# Antibody Fv variants against a pyridoxamine 5'-phosphate oxidase domain protein

This site posed a mixed chemical problem: a largely helical surface where positively charged arginines and lysines lay beside hydrophobic isoleucine, leucine and tyrosine side chains. A binder had to cover the nonpolar surface without burying charges that lacked partners. The target was a pyridoxamine 5'-phosphate oxidase N-terminal domain-containing protein.

Target sequence: MDAWTALGEGKYLLVTTFKRDGTPVATPVWVAVDGTDLVFWTVRDSWKVKRLRRDPRVEVGPSDLRGNPLGPSTAARARLLDDPTSERVRRLIQRKYGILGRLTIGGSRLRRGTKGTIGVAISQDPPPA

Starting Fv: VH: QVQLVQSGAEVKKPGASVKVSCKASGYTSTAGGNHWVRQAPGQGLEWMGWIIPAYGLTNYAQKVQGRVTMTADTSTSTAYMDLRSLRSDDTAVYYCAREIFSSAMSVWGQGTTVTVSS VL: DIVMTQTPLSLSVTPGQPASISCKSSQSLLDIGGDTSLYWYLQKPGQPPQLLIYEVSNRASGVPDRFSGSGSGTDFTLKISRVEAEDVGIYYCMQLLNFVLTFGQGTKVEIK

All structures and binding changes described here were predicted by computation, and none was measured. The prefixes H: and L: mark the binder's heavy and light chains, each numbered sequentially, while target residues carry no prefix. The reference was the best design at the time, beginning with the starting Fv.

## 1. L:Ser37Tyr

L:Ser37Tyr was evaluated, and the resulting Fv was predicted to bind more tightly than the reference. In CDR-L1, serine had hydrogen-bonded to Arg102. Tyrosine kept that bond and also lay against the arginine, probably helping because a ring offers a broad surface to that long side chain. Nearby, the backbones of L:Leu96 and L:Leu97 gained hydrogen bonds to Arg102, although L:Asp31 lost its salt bridge to it. This variant became the reference.

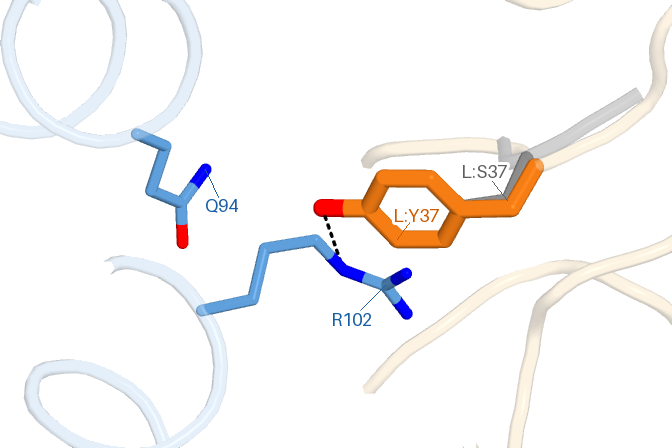
L:Ser37Tyr beside Gln94 and Arg102, with the old side chain gray, the new one orange and target residues blue. Here and below, any dashes link polar atoms that lie close in one sampled model; the text follows the consensus of the predictions, so the two can differ.

## 2. H:Ala31Leu and L:Leu96Asn

The variant carrying H:Ala31Leu and L:Leu96Asn was expected to bind more tightly than the reference. In CDR-H1, alanine had only grazed Tyr12, Tyr97 and Leu100, whereas leucine nestled against them and Lys11, suggesting a better-filled hydrophobic patch. Its neighbour H:Thr30 gained a hydrogen bond to Lys11. In CDR-L3, asparagine gave up leucine's contact with Ile99 but kept the backbone bond to Arg102. Neither mutation could be credited alone, and both were carried forward.

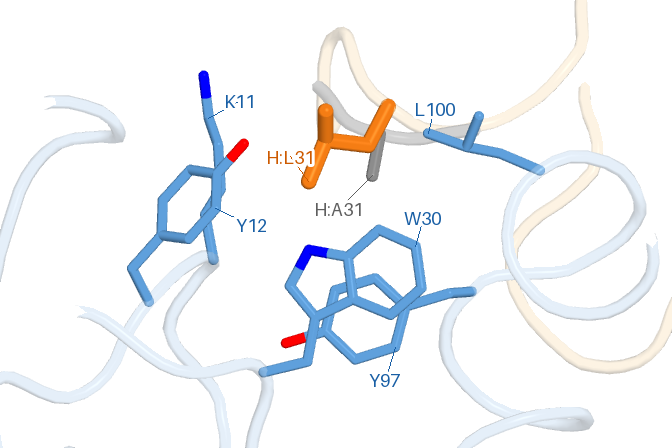
H:Ala31Leu among Lys11, Tyr12, Trp30, Tyr97 and Leu100.

## 3. H:Trp50Met and L:Phe99Leu

Together, H:Trp50Met and L:Phe99Leu hurt predicted binding severely. The CDR-H2 tryptophan had rested on Ile99, and the CDR-L3 phenylalanine on Ile99, Arg102 and Leu103. Smaller, more flexible side chains may have covered this patch poorly, but the variant yielded no reliable model of the complex to check. The reference was retained.

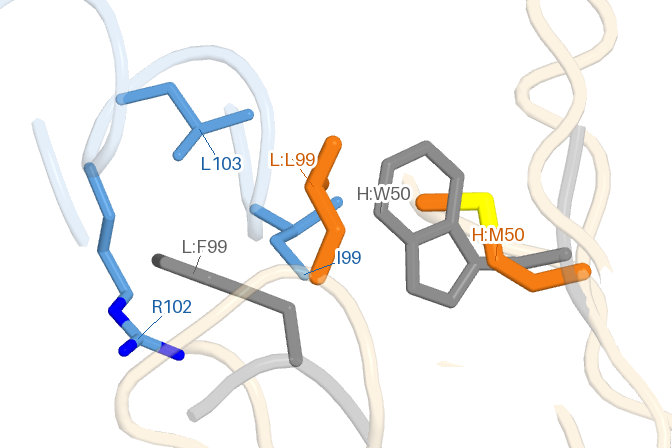
L:Phe99Leu and H:Trp50Met around Ile99, Arg102 and Leu103.

## 4. H:Ser103Thr and L:Asn96Trp

H:Ser103Thr with L:Asn96Trp, modelled against the target: a large regression from the reference. Both original residues had hydrogen-bonded to Arg102, the serine from CDR-H3 and the asparagine through its backbone. The variant could not be placed on the target with confidence. Crowding around the arginine was plausible, since both mutations added bulk. Neither was kept.

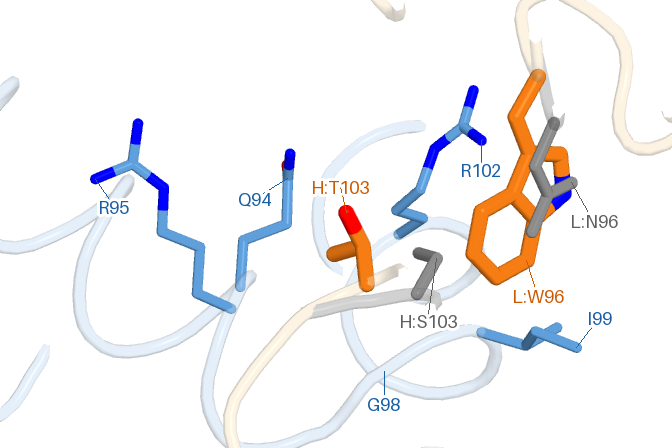
H:Ser103Thr and L:Asn96Trp with Gln94, Arg95, Gly98, Ile99 and Arg102.

## 5. H:Trp50Tyr and L:Asn96Asp

With H:Trp50Tyr and L:Asn96Asp, the Fv was predicted to bind far less avidly. Tyrosine still touched Ile99, and aspartate kept the backbone bond to Arg102 while adding a salt bridge. Elsewhere, H:Glu99 lost contact with Gly98 and H:Thr30 lost its bond to Lys11. The smaller ring or the cost of stripping water from a carboxylate might have outweighed the new ion pair, but these effects could not be separated. The reference stood.

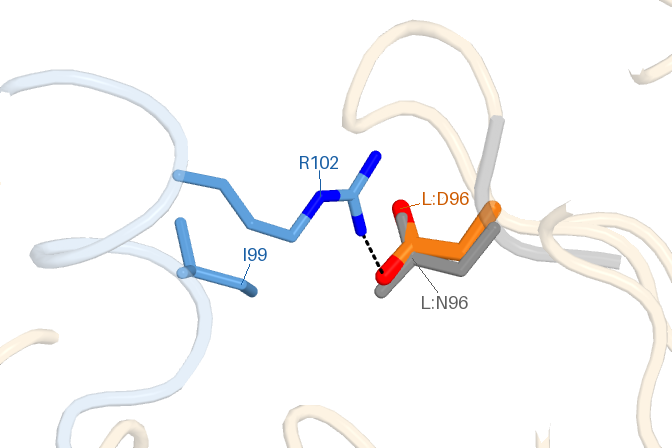
L:Asn96Asp beside Ile99 and Arg102.

## 6. H:Tyr27Phe and H:Ser102Gly

What H:Tyr27Phe and H:Ser102Gly did to computed binding was reduce it sharply. In CDR-H1, phenylalanine lost tyrosine's faint contact with Lys11, and the H:Thr30 bond to that lysine also disappeared. In CDR-H3, glycine preserved the backbone-to-backbone hydrogen bond with Arg95 but lost serine's close fit against it. Glycine may also have loosened the loop, though neither mutation was isolated. Both were dropped.

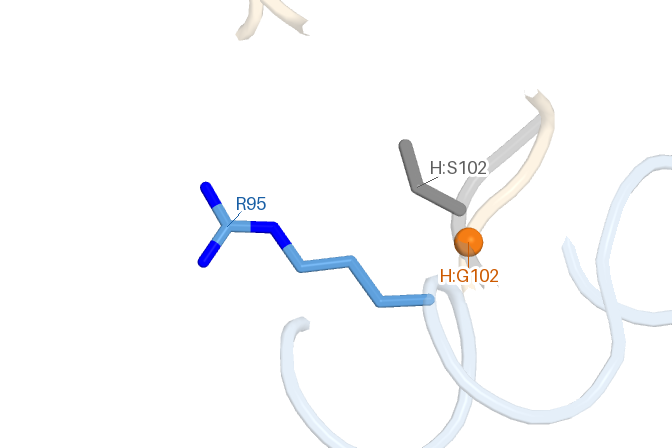
H:Ser102Gly next to Arg95.

## 7. H:Glu99Val

H:Glu99Val was evaluated, giving a far looser predicted binder than the reference. This CDR-H3 glutamate had lain against Gly98 and Ile99 and hydrogen-bonded to the Ile99 backbone. Valine's short, nonpolar side chain cannot make such a bond, a likely cause of the loss, although no dependable bound structure emerged. Glutamate stayed.

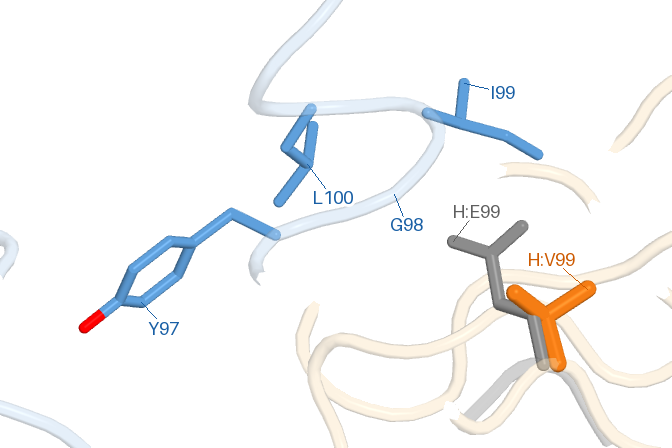
H:Glu99Val with Tyr97, Gly98, Ile99 and Leu100.

## 8. L:Gly33Pro

The L:Gly33Pro variant was expected to bind about as tightly as the reference. In CDR-L1, glycine's backbone hydrogen bond to Arg90 gave way to contact between the proline ring and Arg91. The L:Asp35 salt bridge to Arg90, the H:Thr30 bond to Lys11 and the H:Ser102 packing against Arg95 also went. The new contact may have offset these losses, or they may have mattered little. The reference was unchanged.

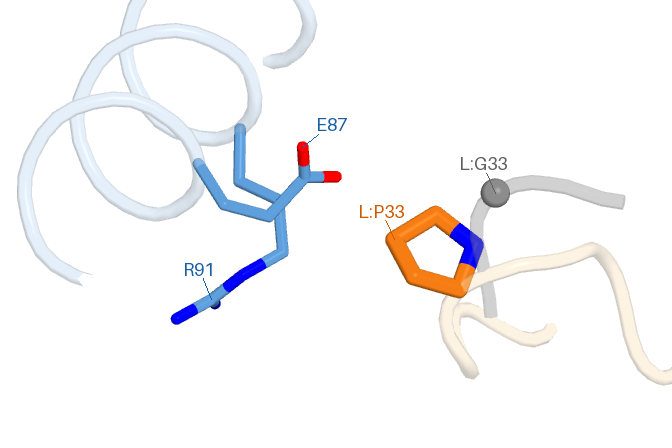
L:Gly33Pro near Glu87 and Arg91.

## 9. L:Phe99Trp

The L:Phe99Trp mutation hurt modelled binding greatly. Tryptophan touched Ile99, Arg102 and Leu103, just as phenylalanine had. Across the interface, H:Thr30 and H:Leu31 lost contact with Lys11 while H:Tyr27 gained it, and H:Ser102 no longer sat snugly against Arg95. The larger ring may have shifted the Fv, but the contacts did not explain so large a loss. Phenylalanine was retained.

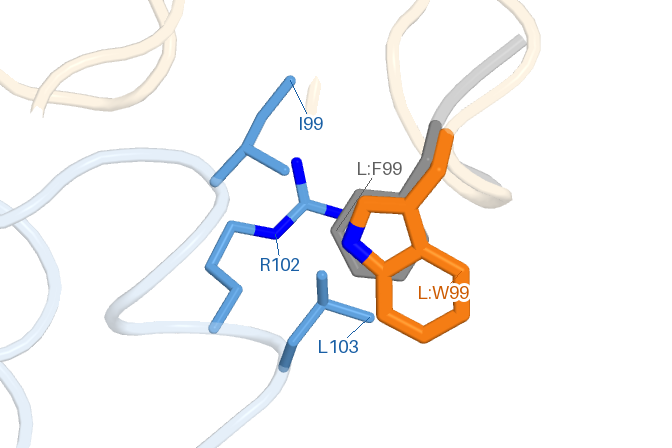
L:Phe99Trp with Ile99, Arg102 and Leu103.

## 10. H:Gly32Leu

H:Gly32Leu, modelled against the target: an improvement on the reference. This CDR-H1 glycine had made no consistent contact, whereas leucine reached Tyr97, which H:Leu31 already touched. Covering more of that aromatic ring probably outweighed the loss of H:Ser102 packing against Arg95. This variant became the reference.

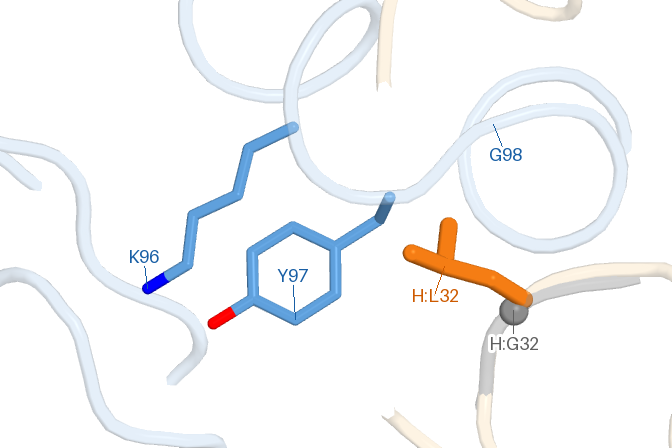
H:Gly32Leu beside Lys96, Tyr97 and Gly98.

## 11. H:Trp50Val

With H:Trp50Val, the Fv was predicted to bind less avidly. Valine did not maintain tryptophan's contact with Ile99, presumably being too short. H:Glu99 also lost contact with Gly98, and H:Ser103 its hydrogen bond to Arg102, suggesting that the large ring helped to position CDR-H3. The mutation was dropped.

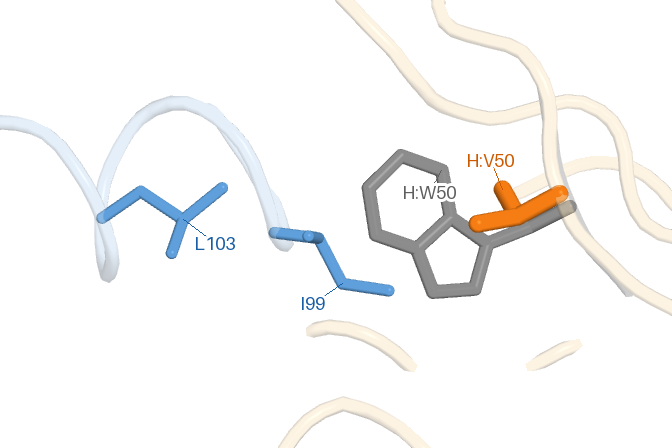
H:Trp50Val near Ile99 and Leu103.

## 12. L:Asn58Glu

What L:Asn58Glu did to predicted binding was essentially nothing. At this CDR-L2 position, asparagine and glutamate alike only brushed Arg95, so the added negative charge formed no salt bridge. L:Asp35 meanwhile lost its ion pair with Arg91. A complementary charge at the rim was apparently not enough, and the reference stood.

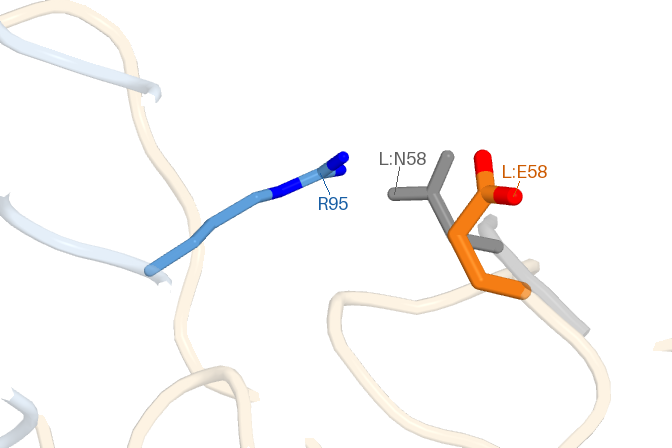
L:Asn58Glu near Arg95.

## 13. H:Tyr55Leu

H:Tyr55Leu was evaluated, and the resulting Fv was computed to bind about as tightly as the reference. Leucine leaned on Leu100 from CDR-H2 as tyrosine had, suggesting that this contact needed nonpolar surface more than a ring or hydroxyl. The mutation was not carried forward.

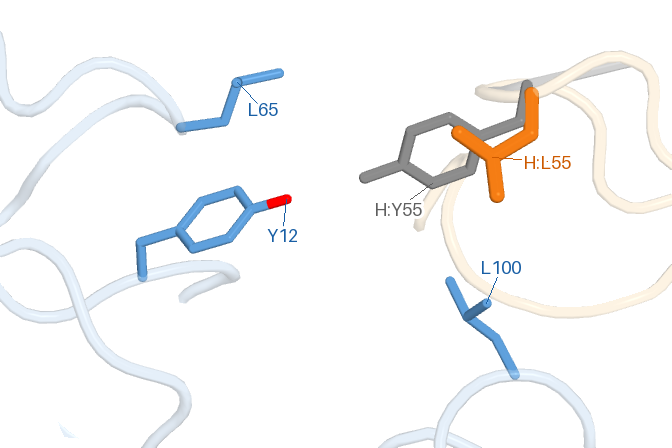
H:Tyr55Leu with Tyr12, Leu65 and Leu100.

## 14. H:Leu31Tyr

The H:Leu31Tyr variant was expected to bind more weakly than the reference. Tyrosine kept contact with Lys11 and Tyr97 but lost Tyr12 and Leu100, and H:Thr30 no longer bonded to Lys11. The flat ring seemed to fit this patch less well than branched leucine, which was retained.

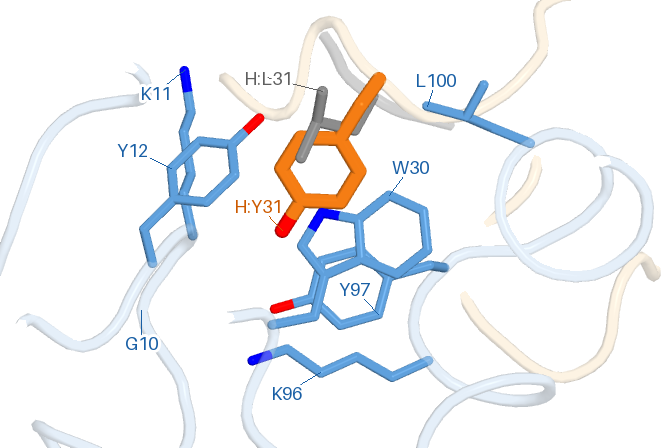
H:Leu31Tyr among Gly10, Lys11, Tyr12, Trp30, Lys96, Tyr97 and Leu100.

## The resulting design and the target's preferences

Variant 10 was the best overall. It combined L:Ser37Tyr, H:Ala31Leu, L:Leu96Asn and H:Gly32Leu, and was predicted to bind far better than the starting Fv, with a confidently modelled interface.

Final sequence: VH: QVQLVQSGAEVKKPGASVKVSCKASGYTSTLLGNHWVRQAPGQGLEWMGWIIPAYGLTNYAQKVQGRVTMTADTSTSTAYMDLRSLRSDDTAVYYCAREIFSSAMSVWGQGTTVTVSS VL: DIVMTQTPLSLSVTPGQPASISCKSSQSLLDIGGDTYLYWYLQKPGQPPQLLIYEVSNRASGVPDRFSGSGSGTDFTLKISRVEAEDVGIYYCMQNLNFVLTFGQGTKVEIK

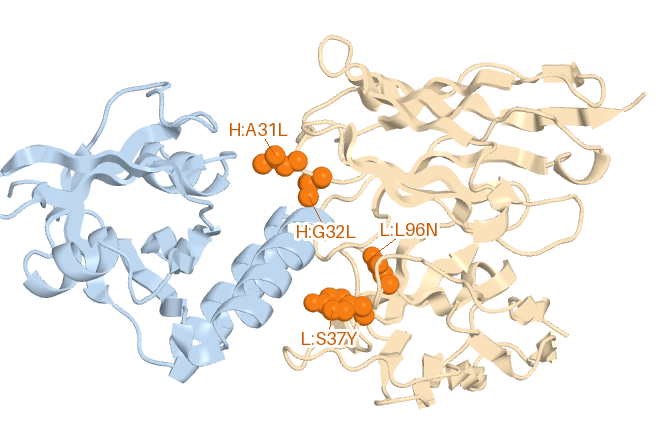
The whole final complex, with the target pale blue, the binder pale orange and side chains that differ from the start shown as orange spheres.

The predictions favored closely fitted hydrophobic cover: leucines at H:31 and H:32 around Tyr97, tryptophan at H:50 on Ile99, and phenylalanine at L:99 across Ile99, Arg102 and Leu103. At H:55, either tyrosine or leucine served against Leu100.

Among polar contacts, they favored H:Glu99 bonding to the Ile99 backbone. The best design surrounded Arg102 with the L:Tyr37 ring and hydrogen bonds from H:Ser103 and the L:Asn96 and L:Leu97 backbones, while H:Ser102 met the Arg95 backbone. L:Asp35 paired with Arg90 and Arg91, and L:Glu55 with Arg95, though neither acid was varied.

The predictions argued against valine at H:50 or H:99, tyrosine at H:31 and tryptophan at L:99. On the less specific evidence of paired mutations, they also disfavored added bulk around Arg102 and glycine at H:102. Although the site was rich in arginine, neither variant with an extra acidic residue improved predicted binding.